Mutating an antibody against a Cnuibacter physcomitrellae toxin

An arginine on one helix of the target, a toxin from Cnuibacter physcomitrellae, met the light chain of an antibody Fv. Nearby lay a hydrophobic patch and an acidic loop. Every structure and binding outcome here was computed, and none was measured.

Target: MGRTYWVQSAAKHGVAREDVMHVVDRPELVIRDFDPPRPPSTGRVDLYVGHTADGTLLEVLLDVDAVAERVTVFHAMPLRRSIAERAIRMARERQ

Starting design: VH: EVQLVESGAEVVKPGASVKMSCKASGYTFTSYYMHWIKQTPGQGLEWIGAINPGDGSTSYTQKFKVKATLTSDKSSSTAYMQLSSLTSEDSAVYFCARNMPGFRSILEYWGQGTSVTVSS VL: DIVMTQSPASLTVSLGQRATISCRASKSINPDYEPYVHWYQQRPGQPPKLLIYLDSILQSGVPARFNGSGSGTDFTLNIHPVEEEDAATYYCQHIYGYTITFGSGTKLEIK

This is the structural model for those sequences.
């Protein structure tokens, strides 16, 4: 992957960039194609779930542009149960 | 379906080592962590550590870092735990457990347990 | 270092009544820290079995009479109505970093 980019929405819930990078580097769960592309972007939207260094579970959404070799973090917040349930269902279905 | 079958009970002398196994079936062995948990008679559960069979990486609770060694064999879908320098405090039931898809620390399936008795 | 305190250590409940089991995490050092709790049931002579994960989500095959709830550092497992087969020891579980910690356990007996 190339460089990681950040948009303002990634900071909306007060999650530090260092915590997001910890999750992205050491995820518990990665679901590719979690959501449809976010116009005007055509990038794949992937979900990362993992812990911060102090044990908080986060959900992180990435816009992945494989052609440009660019990854953009546009969402990060404490994990919601509905997101976890959906992610687990998707992971089981893809086995 | 998913099954974890552990090796049989062990009676061993102090100072010896023991190696127990956990044979996995019904899923892709290298796609999940295998955890090991100690249960002392009349006591609770104590997490020992986990191995990722996909890359061989391990993690341990500090208490068990010297006591336990976790390994795995992809070709037989089997995880192993070796306990060294056994004392009476190591007498316990030891479980293997597999995580839930995508959440490495939520323990969805458990083996039946291996009883280890350390006696003189 | 997180200690999970369960209460009560044991309880006896009449068939058909409600059992309430509590689990408390010892730390509130970080106000942004909200641990999720998982619950396991262990019947005598059996391995533990996952009942509830992420506080309140029932594992597949677990009856609806099991209910988990909680927030902050205080978590509760409710069983209503209690049935004979619920006689077991119940453990909560927490994760801090990558370290798994189990609660001390609560033994439920049916009278």
């Amino acid at each position: 992957m190339g460089r990681t980019y950040w948009v303002q929405s990634a900071a909306k819930h007060g999650v530090a960039r260092e915590d997001v990078m910890h999750v992205v580097d050491r995820p518990e769960l990665v679901i590719r194609d979690f959501d449809p592309p976010r116009p005007p972007s055509t990038g794949r939207v992937d979900l990362y779930v993992g812990h911060t260094a102090d044990g908080t579970l986060l959900e992180v959404l990435l816009d992945v542009d494989a052609v440009a070799e660019r990854v953009t973090v546009f969402h990060a917040m404490p994990l919601r149960r509905s997101i976890a349930e959906r992610a687990i269902r998707m992971a089981r279905e893809r086995q | 379906e998913v099954q974890l079958v552990e090796s049989g009970a062990e009676v061993v002398k102090p100072g010896a080592s023991v190696k127990m196994s956990c044979k996995a079936s019904g899923y892709t062995f290298t796609s999940y962590y295998m955890h090991w948990i100690k249960q002392t008679p009349g006591q609770g559960l104590e997490w020992i550590g986990a191995i990722n069979p996909g890359d061989g990486s391990t993690s341990y609770t500090q208490k068990f870092k010297v006591k336990a060694t976790l390994t795995s064999d992809k070709s037989s879908s089997t995880a192993y735990m070796q306990l060294s320098s056994l004392t009476s405090e190591d007498s316990a039931v030891y479980f293997c457990a597999r995580n839930m898809p995508g959440f490495r620390s939520i323990l969805e399936y458990w083996g039946q347990g291996t009883s280890v008795t350390v006696s003189s | 270092d997180i200690v999970m305190t369960q209460s009560p250590a044991s309880l006896t409940v009449s068939l058909g009544q409600r059992a309430t089991i509590s689990c408390r995490a010892s730390k509130s050092i970080n106000p942004d820290y909200e641990p999720y709790v998982h619950w396991y049931q262990q019947r005598p002579g059996q391995p533990p079995k996952l009942l509830i994960y992420l506080d309140s989500i029932l594992q597949s095959g677990v009856p609806a009479r099991f209910n988990g709830s909680g927030s902050g550092t205080d978590f509760t497992l409710n069983i209503h109505p209690v049935e004979e087969e619920d006689a077991a020891t119940y453990y909560c579980q927490h994760i801090y970093g990558y370290t798994i910690t189990f609660g001390s356990g609560t033994k439920l007996e049916i009278k």

HC and LC mark the antibody's heavy and light chains, and unprefixed residues belong to the target. Numbering is sequential along each chain. Each trial was built on, and compared with, the best design so far.

1. HC R104Y replaced a CDR-H3 arginine salt-bridged to Glu28, and LC S56F a CDR-L2 serine that grazed Arg81. The predicted effect on binding was strongly unfavorable, and both were dropped. The variant could not be placed reliably, leaving the cause unclear.

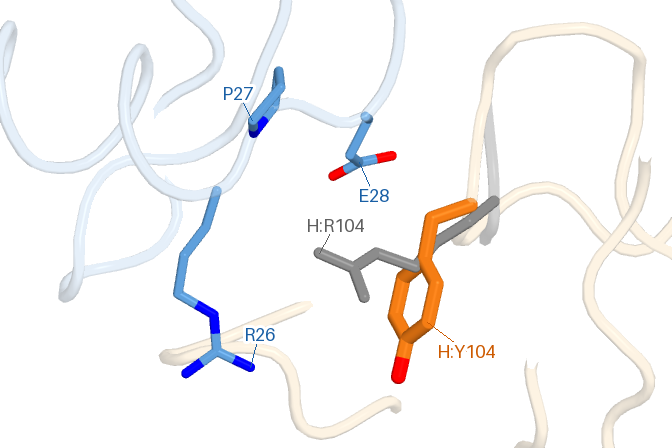
HC R104Y is shown near Arg26, Pro27 and Glu28, with the old side chain gray, the new one orange and target residues blue. These views use one predicted model apiece and draw its polar contacts as dashes; the description keeps to bonds found in a majority of the models.

2. HC P101I changed a CDR-H3 proline resting on Ala91 and Arg92, and LC Y96R a CDR-L3 tyrosine against Asp54. Under these mutations, modelled binding was better, and both were kept. HC Ile101 met Ala91 and Gln95, while LC Arg96 only brushed Asp54. A closer fit to the helix or a positive charge near the aspartate may have helped.

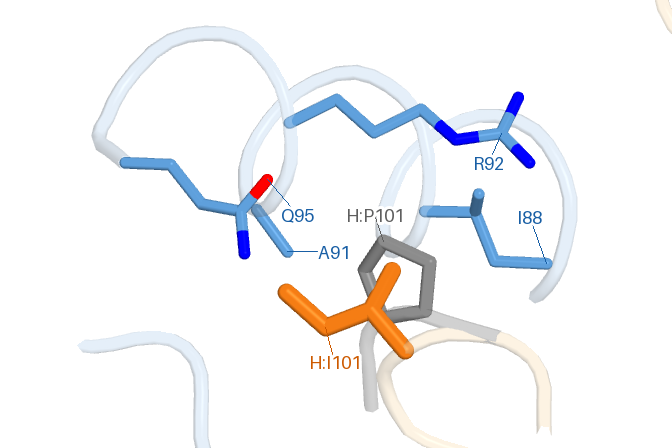
HC P101I is shown with Ile88, Ala91, Arg92 and Gln95.

3. HC R104S shortened the arginine paired with Glu28, and LC Y33K replaced a CDR-L1 tyrosine that grazed Gly55. The prediction suggested a probably neutral change, and neither was kept. HC Ser104 hydrogen-bonded to Glu28 through both backbone and side chain, and LC Lys33 lay against Thr56. These contacts may have offset the lost salt bridge.

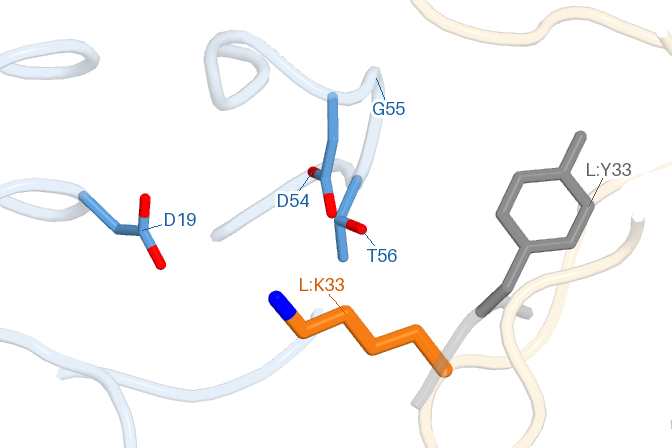
LC Y33K is shown with Asp54, Gly55 and Thr56.

4. HC F103E replaced a CDR-H3 ring seated on Val49, Leu79 and Ile88. LC Y36W enlarged a CDR-L1 tyrosine that touched Leu57 and Arg81 and hydrogen-bonded to the Leu79 backbone. The variant was a worse predicted binder than the best design so far and was discarded. HC Glu103 barely reached Leu57, while LC Trp36 contacted Leu79, Arg81 and Ala84 without the hydrogen bond. That loss, or a charge facing a hydrophobic patch, could have been responsible.

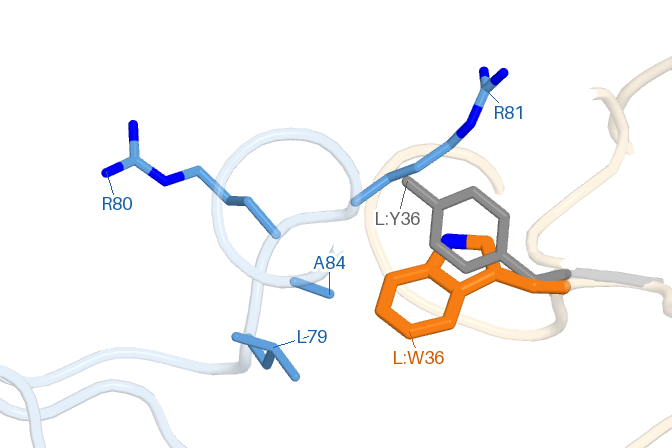
LC Y36W is shown near Leu79, Arg81 and Ala84, with the old binder laid onto the new pose.

5. HC I101P restored proline where isoleucine met Ala91 and Gln95, and LC I57L altered a CDR-L2 contact with Glu85. Binding was expected to fall, so neither was kept. The proline touched Arg92, and the leucine Arg81 and Glu85. This hinted that HC Ile101 had helped in trial 2, without isolating it.

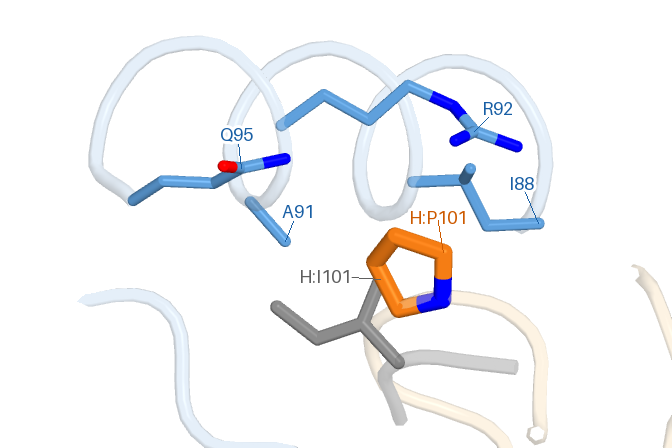
HC I101P is shown with Ala91, Arg92 and Gln95.

6. LC Y53N removed a framework ring from Ile88, and LC Y98N a CDR-L3 ring from His51. Predicted recognition was poorer than in the best design so far, which stood. LC Asn53 only skimmed Ile88, and LC Asn98 made no lasting contact. Asparagine was probably too small to cover these surfaces.

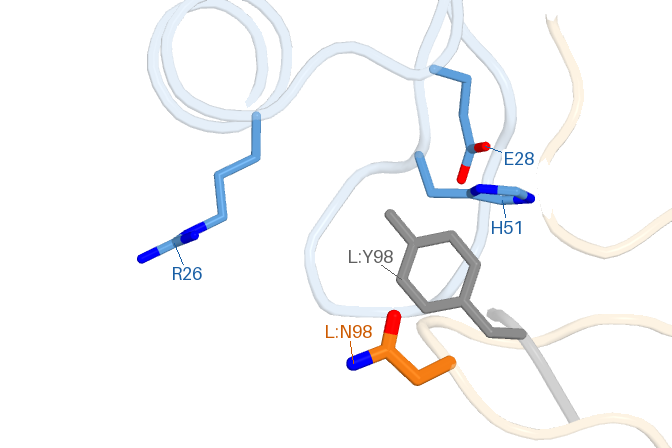
LC Y98N is shown with Arg26, Glu28 and His51.

7. HC G102A added a methyl to a CDR-H3 glycine grazing Glu28 and Leu29, and LC Y53R replaced the tyrosine on Ile88. The computed effect on binding was very unfavorable, and both were rejected. No dependable complex emerged, so restricted loop geometry and a charge beside Ile88 were only possible explanations.

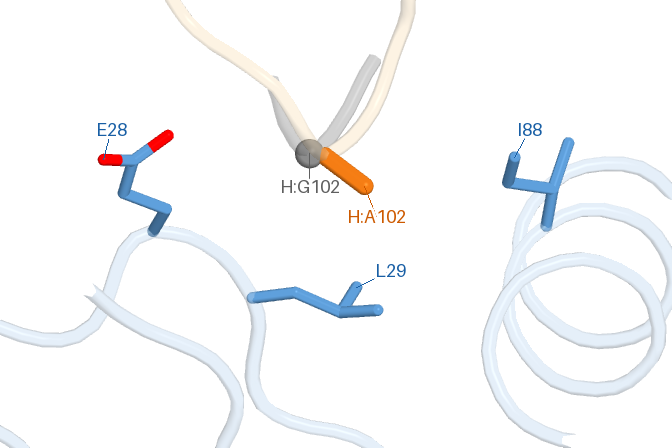
HC G102A is shown with Glu28, Leu29 and Ile88.

8. LC L54P changed a CDR-L2 leucine lightly touching Leu57, Arg81 and Ala84, and LC G97K a CDR-L3 glycine whose backbone hydrogen-bonded to His51. Under this pair, predicted binding was far worse, and neither was kept. The variant's placement was uncertain. Adding proline or removing glycine limits backbone shapes, so either loop might have been distorted.

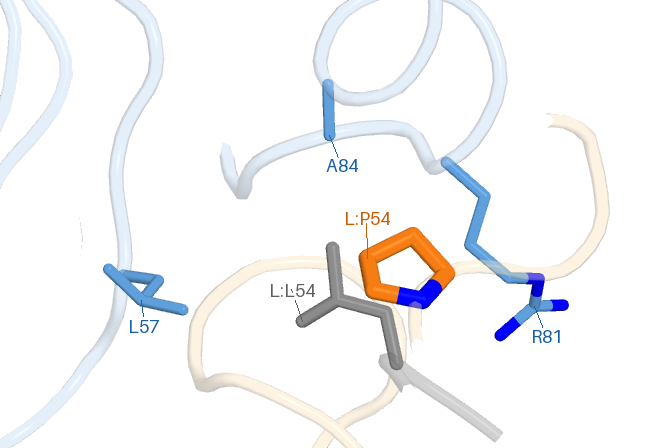
LC L54P is shown near Leu57, Arg81 and Ala84, with the variant laid onto the earlier design's pose.

9. LC I29R in CDR-L1 and LC I95F in CDR-L3 replaced isoleucines that had no persistent target contact. The prediction indicated a probably better binder, and both were carried forward. LC Phe95 settled against His51 and Gly55, and LC Arg29 grazed Asp54. The backbones of LC Gly97 and Asp54 formed a hydrogen bond, and LC Tyr98 bonded to the Thr52 backbone. The new ring may have seated CDR-L3 better, though the added charge could also have contributed.

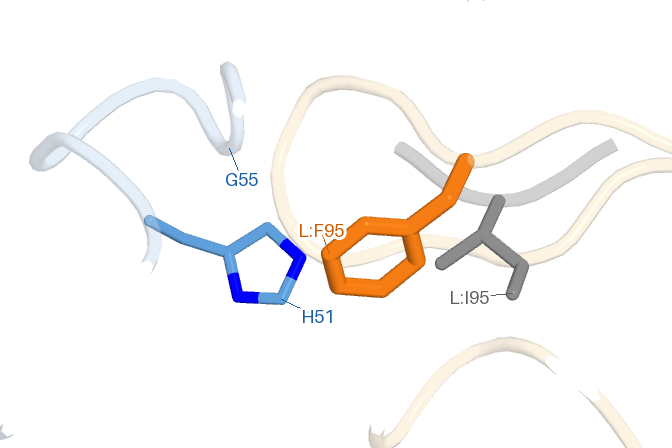
LC I95F is shown with His51 and Gly55.

10. LC F95L removed the ring on His51 and Gly55, and LC G97T replaced the glycine bonded to Asp54. Binding was expected to weaken, and both were dropped. LC Leu95 held only His51, and LC Thr97 lost the backbone bond. Less packing or a branched side chain probably loosened the loop's fit.

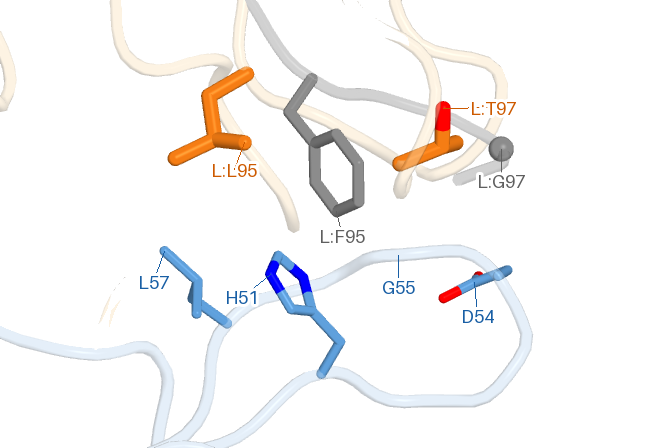
LC G97T and LC F95L are shown with His51, Asp54 and Gly55.

11. HC R104P replaced the arginine gripping Glu28, and LC I57M the isoleucine against Arg81 and Glu85. Modelled recognition was far poorer, and neither was kept. Methionine retained those contacts, while proline touched Glu28 and His51 without a hydrogen bond or salt bridge. Its lack of charge and of a backbone NH plausibly outweighed a new salt bridge between LC Arg96 and Asp54.

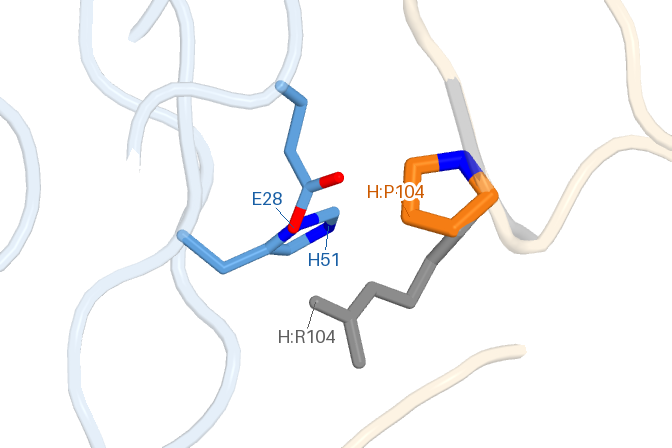
HC R104P is shown with Glu28 and His51.

12. HC R104V and HC E108D altered the CDR-H3 residues salt-bridged to Glu28 and Arg92, respectively. Their predicted effect on binding was sharply unfavorable, and both were discarded. No trustworthy arrangement was found, but nonpolar valine and the shorter aspartate might have disrupted both pairings.

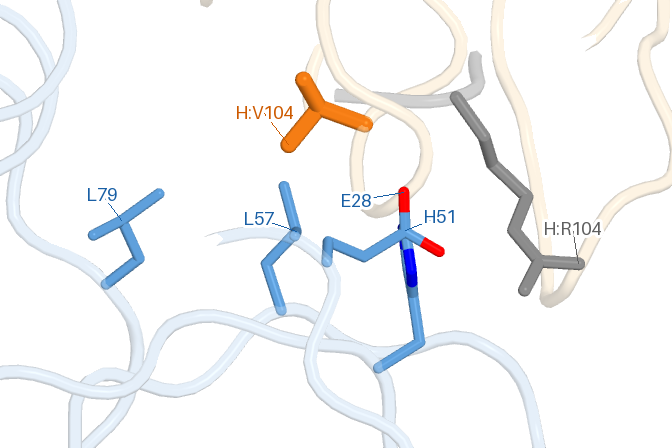
HC R104V is shown near Glu28 and His51, with the variant laid onto the earlier design's pose.

13. LC Y53V replaced the tyrosine on Ile88, and LC Y98V the one touching His22, His51 and Ala53 and bonded to the Thr52 backbone. Under these mutations, computed binding was much worse, and neither was kept. LC Val53 scarcely reached Ile88, and LC Val98 lost steady contact. As with asparagine, short side chains seemed unable to replace the rings.

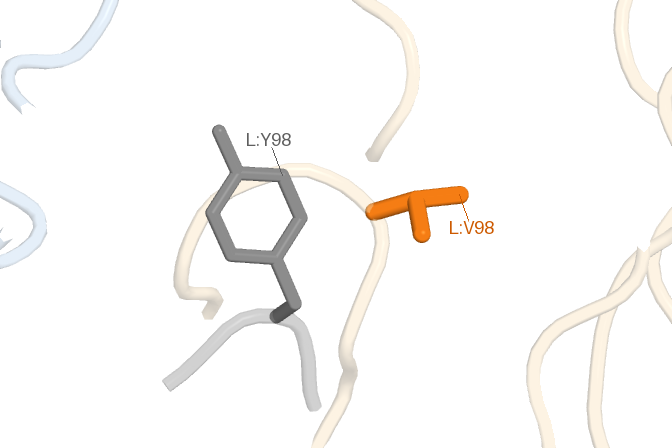
LC Y98V is shown with the old binder laid onto the new pose and no target residue close enough to draw.

14. HC G102M enlarged the glycine beside Glu28 and Leu29, and LC I57M changed the isoleucine on Arg81 and Glu85. The variant was a far worse predicted binder and was rejected. LC Met57 kept its partners, and HC Met102 reached Leu29, Val49, Ala84, Ala87 and Ile88. However, HC Ile101 lost its packing and HC Tyr32 its hydrogen bond to Gln95, suggesting that the added bulk displaced existing contacts.

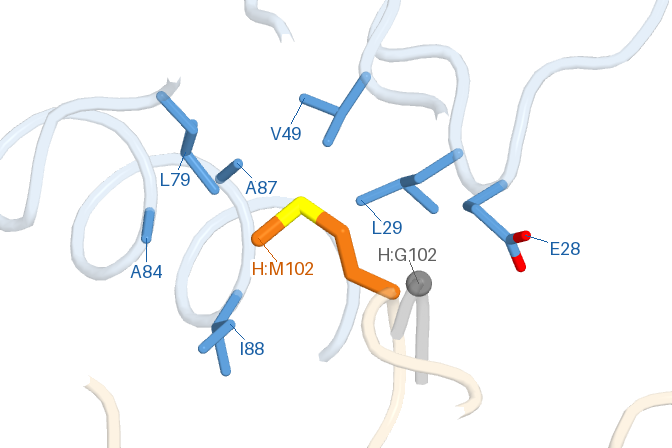
HC G102M is shown with Leu29, Val49, Ala84, Ala87 and Ile88.

15. HC R104G removed the side chain paired with Glu28, and LC Y98E the ring on His22, His51 and Ala53. Binding was expected to fall steeply, and both were dropped. HC Gly104 kept only the backbone bond to Glu28, and LC Glu98 just brushed Ala53. Lost side-chain contacts at either position could have explained the fall.

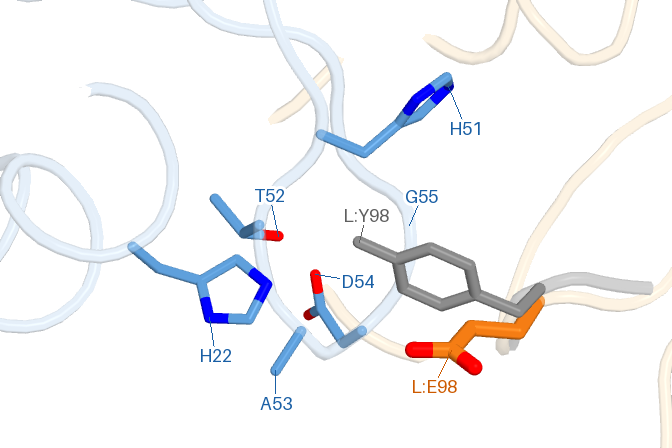
LC Y98E is shown with His22, His51, Thr52 and Ala53.

16. HC F103G stripped the ring from Val49, Leu57, Leu79, Ala84 and Ile88, and HC R104G took the arginine from Glu28. Predicted recognition was much poorer, and neither was kept. HC Gly103 merely grazed Glu28, while HC Gly104 retained the backbone bond. The glycines probably left the hydrophobic patch uncovered and the loop too flexible.

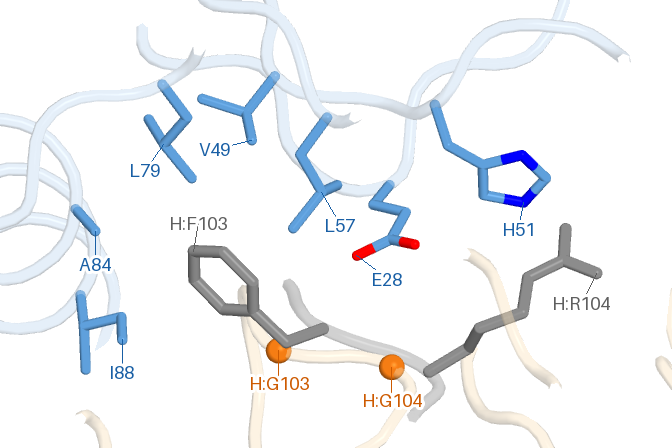
HC F103G and HC R104G are shown with Glu28, Val49, Leu79 and Ile88.

17. LC F95L replaced the ring on His51 and Gly55, and LC Y98R the ring on His22, His51 and Ala53. The modelled effect on binding was strongly unfavorable, and both were discarded. LC Leu95 hardly touched His51, and LC Arg98 found no stable partner. Length alone apparently could not substitute for an aromatic face.

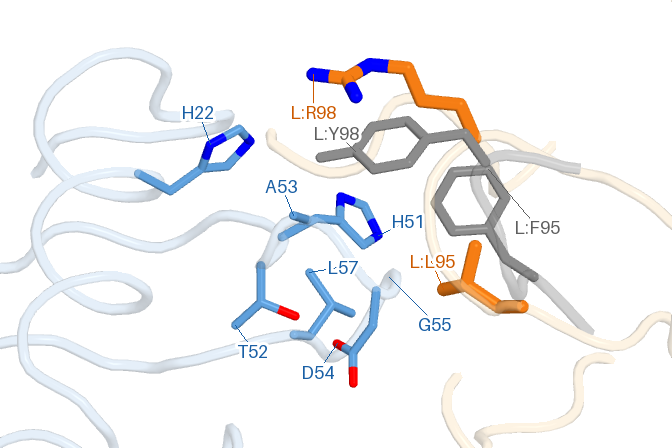
LC Y98R and LC F95L are shown with His22, His51, Ala53 and Gly55.

18. LC D32S and LC E34L replaced acidic CDR-L1 residues that lacked steady target contacts. The variant was a better predicted binder than the best design so far, and both were kept. LC Ser32 grazed Thr56, while LC Leu34 rested on Pro78 and hydrogen-bonded to Thr56 through its own backbone. These contacts, or less negative charge near Asp54, may have helped.

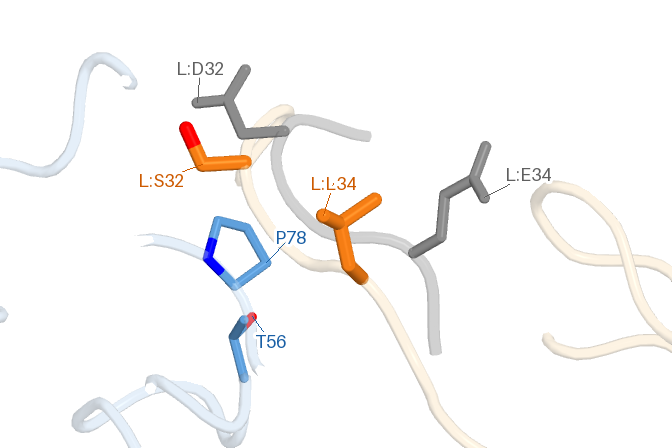
LC E34L and LC D32S are shown with Thr56 and Pro78.

The overall best design came from trial 18 and carried HC P101I with LC I29R, D32S, E34L, I95F and Y96R. It was predicted to bind far better than the start, with a confidently modelled interface.

Final design: VH: EVQLVESGAEVVKPGASVKMSCKASGYTFTSYYMHWIKQTPGQGLEWIGAINPGDGSTSYTQKFKVKATLTSDKSSSTAYMQLSSLTSEDSAVYFCARNMIGFRSILEYWGQGTSVTVSS VL: DIVMTQSPASLTVSLGQRATISCRASKSRNPSYLPYVHWYQQRPGQPPKLLIYLDSILQSGVPARFNGSGSGTDFTLNIHPVEEEDAATYYCQHFRGYTITFGSGTKLEIK

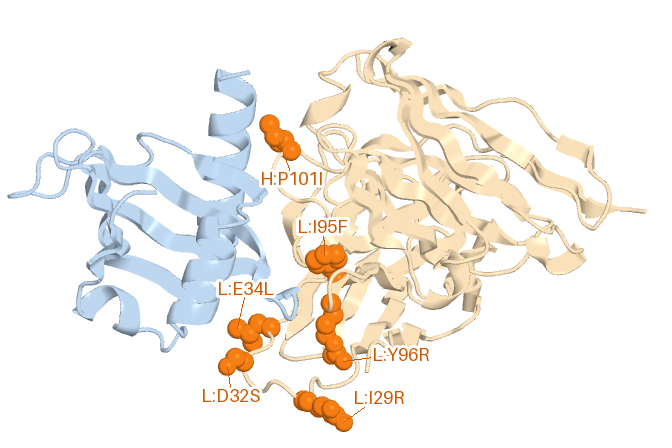
The final complex is shown with the target pale blue, the binder pale orange and side chains that differ from the start as orange spheres.

Because mutations came in pairs, each position's preference remained an inference. In the heavy chain, the predictions favored hydrophobic HC Phe103 on Val49, Leu57, Leu79 and Ile88, flexible HC Gly102 beside it, and HC Ile101 against Ala91 and Gln95. Glu28 was suited by arginine at HC 104, or a small hydrogen-bonding serine. In the light chain, they favored aromatic LC Phe95 and Tyr98 around His51 and Ala53, LC Gly97 against the Asp54 backbone, LC Tyr53 on Ile88 and nonpolar LC Leu34 on Pro78, with LC Tyr36, Asp55 and Ile57 retained around Arg81. They argued against replacing those rings with small or charged residues, enlarging either glycine, or putting tyrosine, proline, valine or glycine opposite Glu28.